# Mutating a minibinder against a DUF2267 protein

The starting design is a 69-residue minibinder modelled against a mostly helical surface of its target, a DUF2267 domain-containing protein from Thermodesulfobacteriota. All structures and binding outcomes here are computed predictions, not laboratory measurements.

Target sequence: MSRQHSFTRIENDLLPAFRLKLGLAESTEDVRKFFGYAMADLLSKVFEGRFPAAYEDLTLAPVDDKGFAASTRLQEFPEFEAMWTASDLSAIIGRFAGVAVNRYRHLEKNPDKTESKMYPTPDRVGQGRQP

Starting design: SEAQIERMLELIERAQARGIEPEEIMPGPYGWLRKLFRMKSIEERRAAISRATDEVLQIYIDSFERALQ

Folding the sequences together gives this model.
């Protein structure tokens, strides 16, 4: 307990916006993409740029128990391995994956319905491109 | 640190001698540790280990020591 790193502040900074973004997803592919970009942002903040994170490094894996898969290059980054043991990083990524998998499942069942019908907005976030 | 680098090299050798696999040392991803175990030379391992920070190396050392108890 005493020596474990905590990245909860980064989670608190990113998770609310991620939840809102997921609500704007129009397809399961949107969910996968939004997850990948959110995780790249998370990894960049956690590792302070020491790992050049890209959207392919953490991918949504809805059929996997943990909900995500890590790229080979991320798995071979020693700080990532170390933080899995010595921090709450795995739990944080798991929480992001969990909300994404829930949205993914919803869109699988309702492919023609979008969050916009239930929560009307003046402009769709679809005009806002992700990096 | 130099001491941590030498300790890591020693721990890898001890783990290999006892047939302990990387996944028994690190509970999550272990791709870097697997690469270290597969390296042909001690110099190659030392070079790779020397790139990690003191904090990261200490986490690995603690995990090795736990697994080798």
């Amino acid at each position: 307990m005493s020596r474990q790193h905590s990245f909860t502040r980064i989670e608190n900074d990113l998770l609310p916006a991620f939840r809102l973004k997921l609500g704007l997803a129009e397809s399961t592919e949107d969910v996968r993409k939004f997850f990948g970009y959110a995780m790249a942002d998370l990894l960049s903040k956690v590792f302070e740029g020491r790992f050049p994170a890209a959207y392919e490094d953490l991918t949504l894996a809805p059929v996997d128990d943990k909900g995500f898969a890590a790229s080979t290059r991320l798995q071979e980054f020693p700080e990532f391995e170390a933080m899995w043991t010595a921090s709450d990083l795995s739990a944080i990524i798991g929480r992001f994956a969990g909300v994404a998998v829930n949205r993914y499942r919803h869109l699988e069942k309702n492919p023609d319905k979008t969050e916009s019908k239930m929560y009307p907005t003046p402009d769709r976030v679809g005009q806002g491109r992700q990096p | 640190s130099e001491a941590q680098i030498e300790r890591m090299l020693e721990l890898i050798e001890r783990a290999q001698a006892r047939g302990i696999e990387p996944e028994e040392i690190m509970p999550g991803p272990y791709g870097w540790l697997r690469k270290l175990f597969r390296m042909k030379s001690i110099e190659e391992r030392r070079a790779a280990i020397s790139r990690a920070t003191d904090e990261v190396l200490q986490i690995y050392i603690d995990s090795f020591e736990r697994a080798l108890q």

In a binder loop, M26 rests against target E81, while P29 meets target F80, E81 and W84. In binder helix 2, the backbones of G31 and W32 hydrogen-bond to target E81 and to the backbone of target Q75. Binder W32 also lies against target E76 and P78, and binder K35 leans on E76 and forms a salt bridge with it.

In binder helix 4, E55 hydrogen-bonds to target H5, V56 sits among target P78, E79 and A82, and I59 covers target A82 and A86. Binder Y60 lies against target P78 and E81, hydrogen-bonding to both.

Each design makes a mutation in the best binder so far, called the reference, and is compared with it.

## V56K

What happens when lysine replaces V56 in helix 4?

Prediction: The design comes out far behind. Valine fits against target P78, E79 and A82, whereas the lysine design cannot be placed reliably. Despite the nearby acidic E79, a long, charged side chain probably suits this partly nonpolar spot poorly.

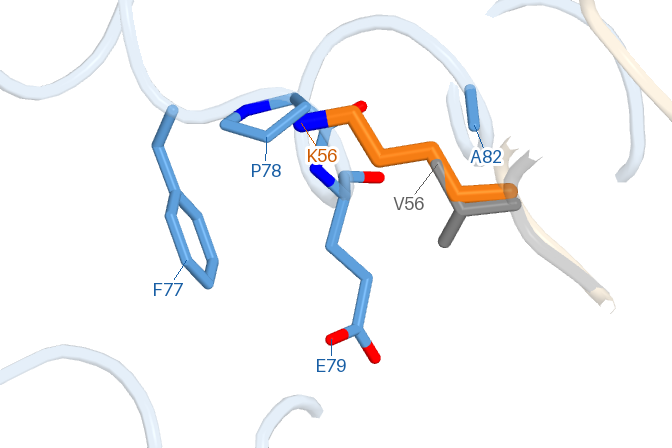
V56K overlaid on the earlier design's pose, with the old side chain gray, the new one orange, and target F77, P78, E79 and A82 blue. In every panel, a dashed line is a polar contact in that particular model; only those that persist from model to model count as bonds in the text.

## Y60R

How does arginine fare in place of Y60, also in helix 4?

Prediction: It is expected to make a much weaker binder. Tyrosine hydrogen-bonds to target E81 and the backbone of target P78. Arginine could in principle pair with the glutamate, but no dependable bound arrangement emerges, so the cause is uncertain.

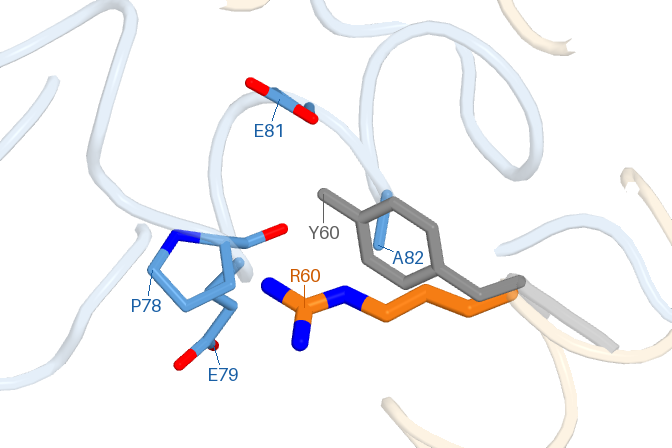
Y60R overlaid on the earlier design's pose, beside target P78, E79, E81 and A82.

## V56M

What does methionine do at position 56?

Prediction: It is predicted to impair binding. Methionine keeps valine's contact with target E79 and reaches target M83, but gives up P78 and A82. Binder P29 also loses target F80. Being nonpolar is apparently not enough, and the longer chain may overshoot the space that valine fills.

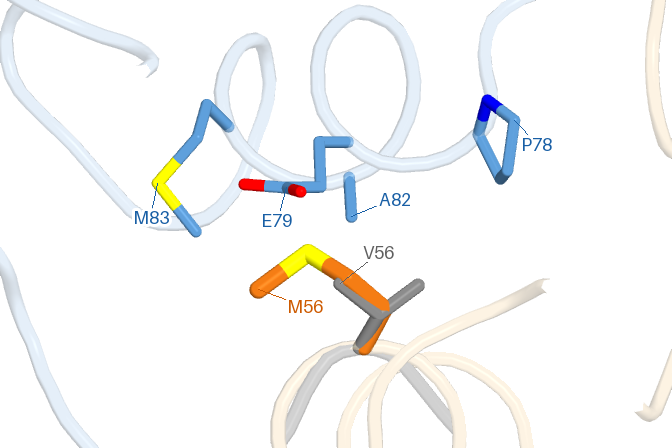
V56M with target P78, E79, A82 and M83.

## I59Y

How does the design respond to tyrosine in place of I59 in helix 4?

Prediction: It falls behind the reference. Isoleucine lies over target A82 and A86, a helical turn apart, while tyrosine leaves the binder's placement uncertain. Small alanines let helices approach closely, which may leave too little room for a ring.

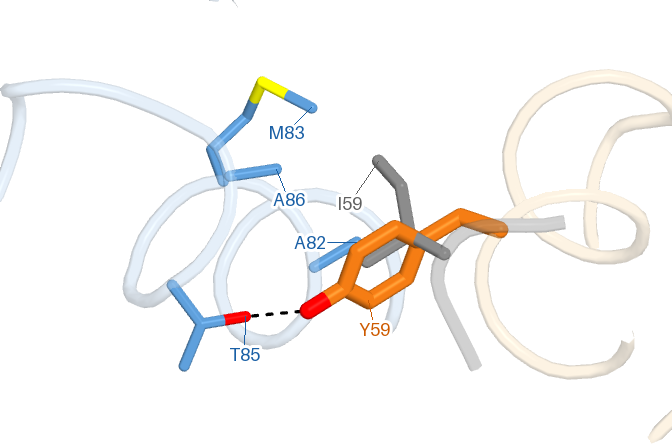
I59Y near target A82, M83, T85 and A86.

## Y60I

What follows from putting isoleucine at position 60?

Prediction: This design comes out ahead and becomes the reference. Tyrosine's hydrogen bonds to target P78 and E81 disappear, and isoleucine only grazes P78. Elsewhere, binder E55 settles against target H5.

The hydrogen bonds thus seem dispensable, perhaps because polar groups at a surface can bond to water instead. A smaller nonpolar residue may let helix 4 sit more comfortably, though the contacts do not establish this.

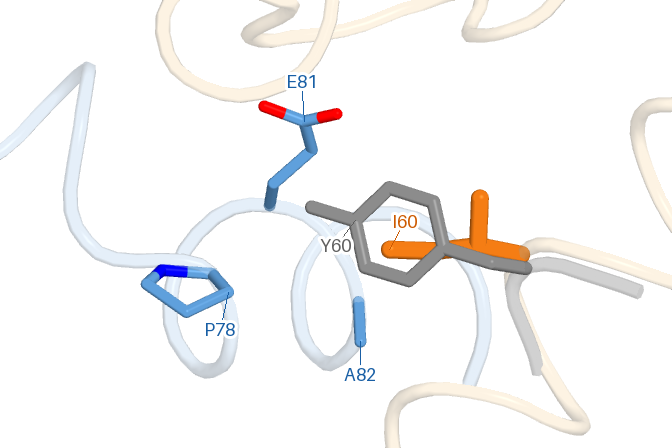
Y60I beside target P78, E81 and A82.

## A52L

With Y60I carried forward, what is the effect of leucine at loop residue A52?

Prediction: A weaker binder is expected. Alanine hardly reaches target P78. Leucine makes firm contact with it, but binder V56 loses its own contact with that proline. The new side chain seems to displace a useful interaction.

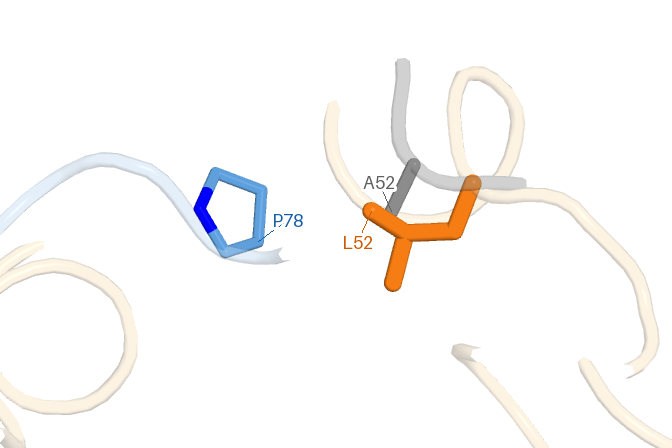
A52L next to target P78.

## W32Y

How does tyrosine compare with W32 in helix 2?

Prediction: The two come out about level, and the reference keeps tryptophan. Tyrosine preserves the packing against target E76 and P78 and the backbone hydrogen bonds to target Q75 and E81. The backbone of binder G28 gains a bond to target W84, while binder G31 loses its bond to Q75. A smaller aromatic ring appears able to do the same job.

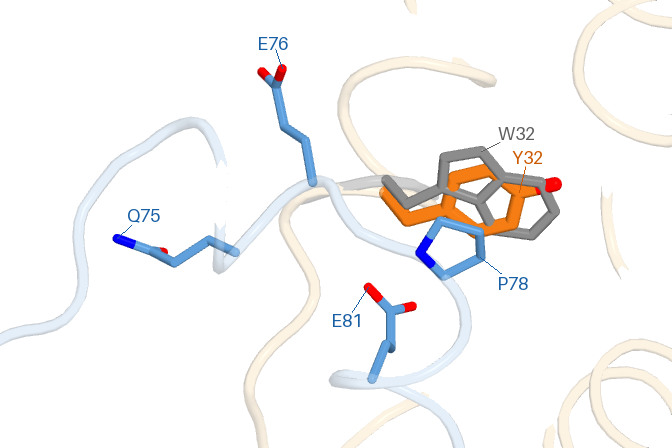
W32Y with target Q75, E76, P78 and E81.

## I59F

What happens with phenylalanine at position 59?

Prediction: The mutation is predicted to impair binding severely. Isoleucine's fit against target A82 and A86 gives way to a complex that cannot be modelled with confidence. Phenylalanine lacks tyrosine's hydroxyl, so the bulky ring they share is the likelier problem.

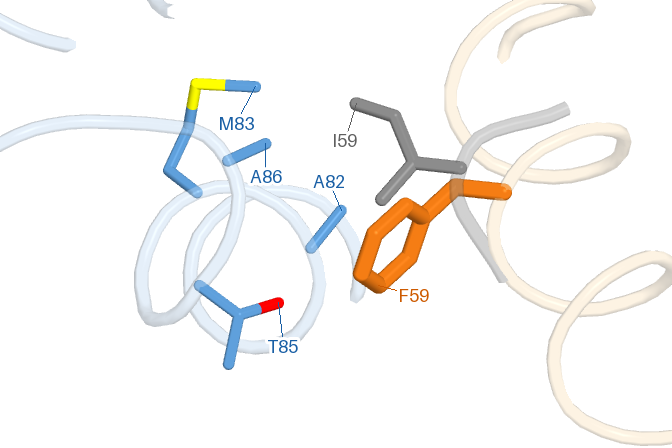
I59F near target A82, M83, T85 and A86.

## I59A

And what happens with alanine at the same position?

Prediction: This design also lands far behind, with no reliable placement on the target. A lone methyl group probably cannot cover target A82 and A86 as isoleucine does. Together with the aromatic mutations, this suggests a need for a medium-sized nonpolar side chain.

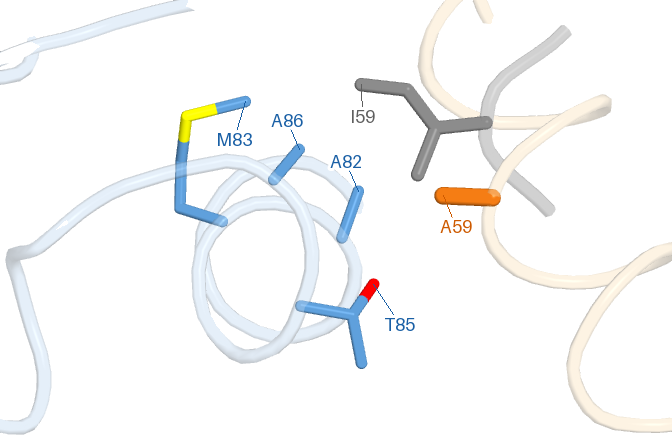
I59A near target A82, M83, T85 and A86.

## Y30N

What does exchanging loop residue Y30 for asparagine do?

Prediction: It is predicted to improve binding, so Y30N joins Y60I in the reference. Tyrosine only brushes target E81, and asparagine makes similarly faint contact with target Q75 and E81. These contacts do not explain the gain. Asparagine tolerates backbone angles common in turns, so it might help the loop take its bound shape.

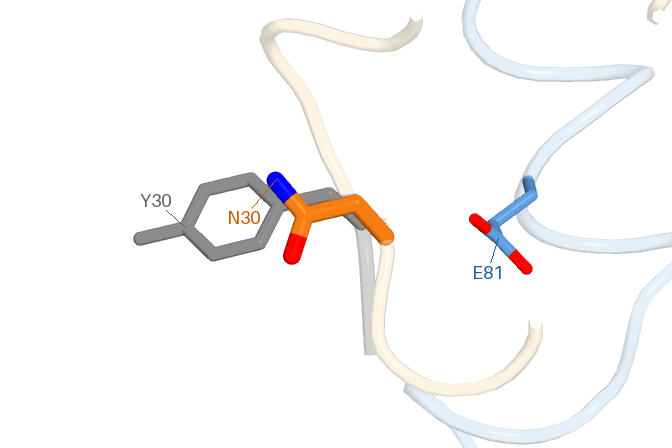
Y30N beside target E81.

## K35N

How does the design fare when K35 in helix 2 becomes asparagine?

Prediction: Computed binding is essentially unchanged, and lysine stays. Its salt bridge to target E76 is replaced by a hydrogen bond, and asparagine still rests against that glutamate. A neutral polar partner seems to serve about as well as a charged one.

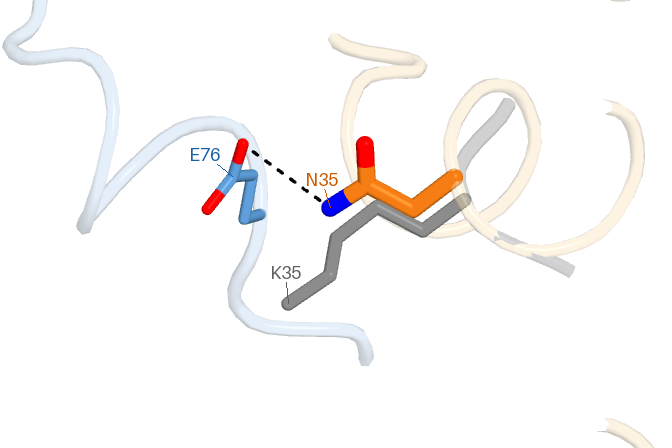
K35N next to target E76.

## P29F

What is the effect of phenylalanine in place of loop residue P29?

Prediction: The design is expected to be a stronger binder, and it becomes the reference, carrying Y30N and Y60I with it. Proline touches target F80, E81 and W84. Phenylalanine leaves E81, keeps F80 and W84, and extends to target Q75 and to F68 and A70 in the target's strand region.

The ring probably fills a largely nonpolar, aromatic patch that proline only partly covers. That appears to outweigh the loss of binder G31's backbone bond to target Q75 and of binder K35's packing against target E76.

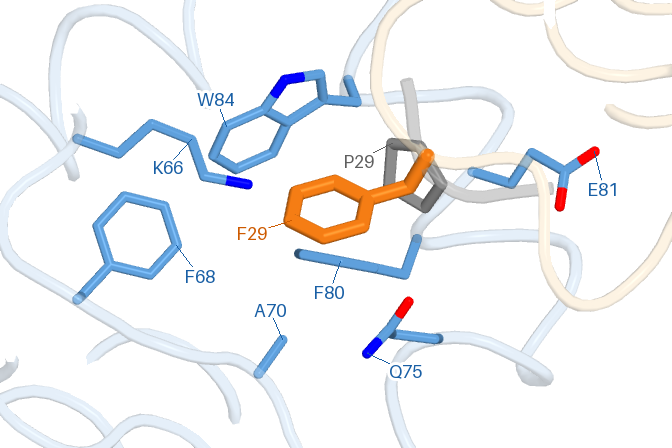
P29F among target K66, F68, A70, Q75, F80, E81 and W84.

## N30H

How does histidine compare with asparagine at loop position 30?

Prediction: Neither comes out clearly ahead, so asparagine remains. Both merely skim target E81, although with histidine binder K35 regains its packing against target E76. The position seems to accept either of these polar residues, both smaller than the original tyrosine.

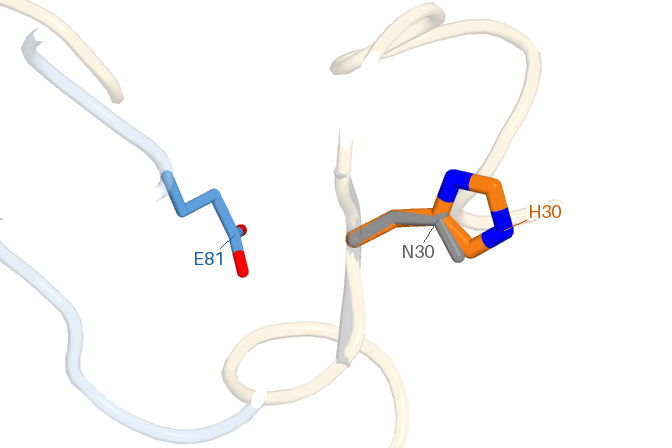
N30H beside target E81.

## V56L

What follows when leucine takes the place of V56?

Prediction: The design drops far behind the reference. Leucine retains target P78 and A82 but loses E79. The backbone bond to target Q75 shifts from binder W32 to G31, and binder K35 again lies against target E76.

Leucine is only one carbon larger, but it branches farther from the backbone, and that may nudge the whole interface. Like lysine and methionine, it is longer than valine, which points to a tight limit on shape.

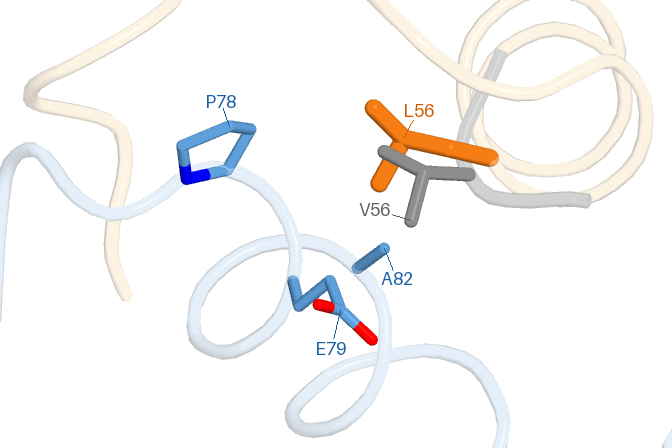
V56L with target P78, E79 and A82.

## E55P

What does proline do in place of E55 in helix 4?

Prediction: Modelled binding stays about the same, and glutamate is kept. Glutamate touches and hydrogen-bonds to H5 in a target loop, whereas proline has no lasting contact with the target. The H5 interaction therefore seems to contribute little. Proline often disrupts helices, but it may be tolerated here because it sits near the start of one.

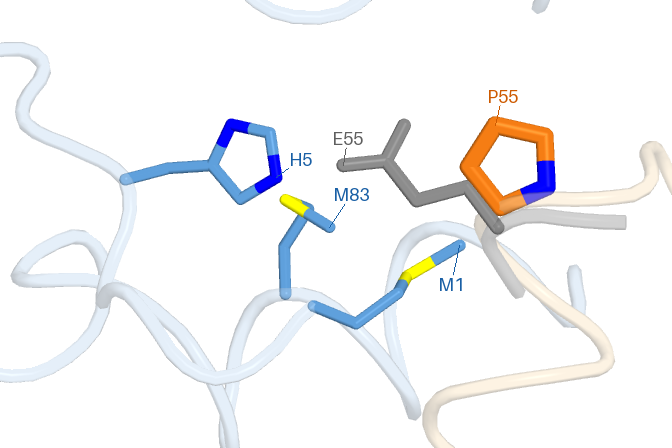
E55P with target M1, H5 and M83.

## W32M

How does methionine fare at position 32 in helix 2?

Prediction: A much weaker binder is expected. Yet methionine keeps tryptophan's contacts with target E76 and P78 and its backbone bonds to target Q75 and E81. The binder's backbone even gains bonds, from N30 to target E81 and from G31 to target Q75.

The contacts do not account for the drop. Since tyrosine is tolerated in an earlier reference, a flat, rigid ring may supply a fit that a flexible chain cannot.

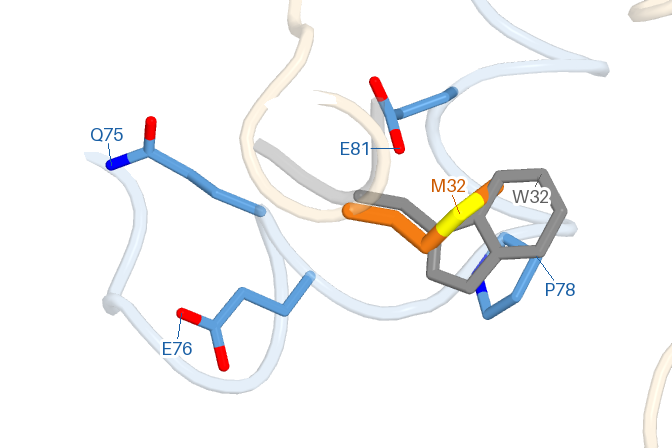
W32M with target Q75, E76, P78 and E81.

## M26Y

What happens when loop residue M26 becomes tyrosine?

Prediction: The mutation is predicted to impair binding, and methionine stays. Both residues lie against target E81, tyrosine adds a hydrogen bond to it, and binder I60 gains contact with target A82. These additions leave the setback unexplained, though the stiffer ring may be harder for the loop to accommodate.

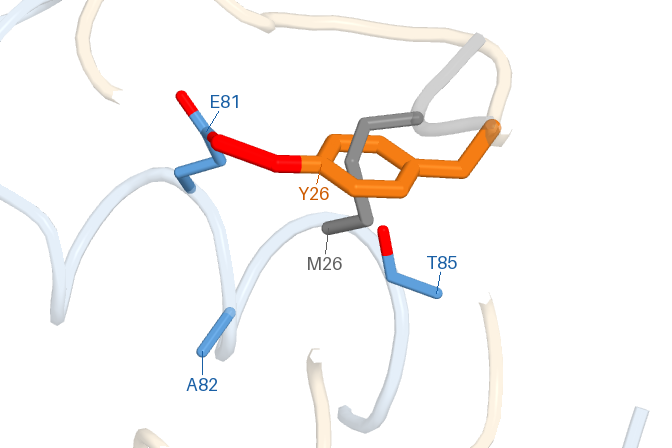
M26Y near target E81, A82 and T85.

## The resulting design

The best design combines P29F, Y30N and Y60I. It comes out far ahead of the starting design in the prediction, and its interface is modelled with confidence.

Final sequence: SEAQIERMLELIERAQARGIEPEEIMPGFNGWLRKLFRMKSIEERRAAISRATDEVLQIIIDSFERALQ

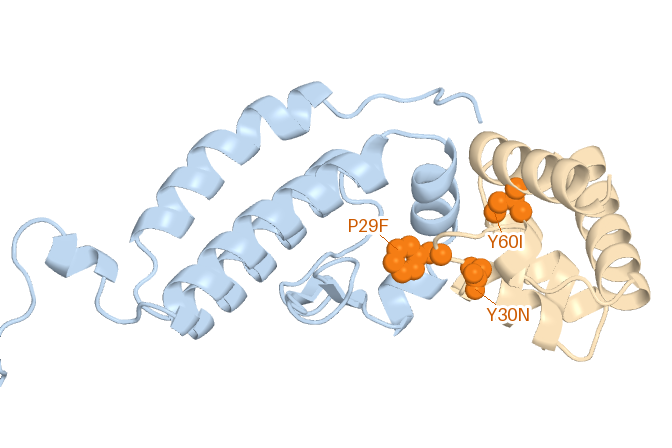
The whole final complex, with the target pale blue, the binder pale orange, and the side chains changed by P29F, Y30N and Y60I as orange spheres.

## What this target wants from a binder

The predictions favor aromatic side chains at binder positions 29 and 32. Phenylalanine at 29 reaches the patch formed by target F68, A70, F80 and W84. Tryptophan or tyrosine at 32 lies against target E76 and P78, while the binder's backbone there hydrogen-bonds to target Q75 and E81. Along helix 4 they favor compact, branched nonpolar residues: valine at 56 against target P78, E79 and A82, and isoleucine at 59 over target A82 and A86.

Around this core, the predictions prefer isoleucine to tyrosine at binder position 60, asparagine or histidine at 30, and methionine to tyrosine at 26. Lysine or asparagine at 35 can partner target E76, and position 55 appears not to need its contact with target H5.

They argue against longer side chains at 56, rings or alanine at 59, methionine at 32, leucine at 52 and arginine at 60. On this surface, side-chain shape appears to be a better guide to predicted binding than added hydrogen bonds.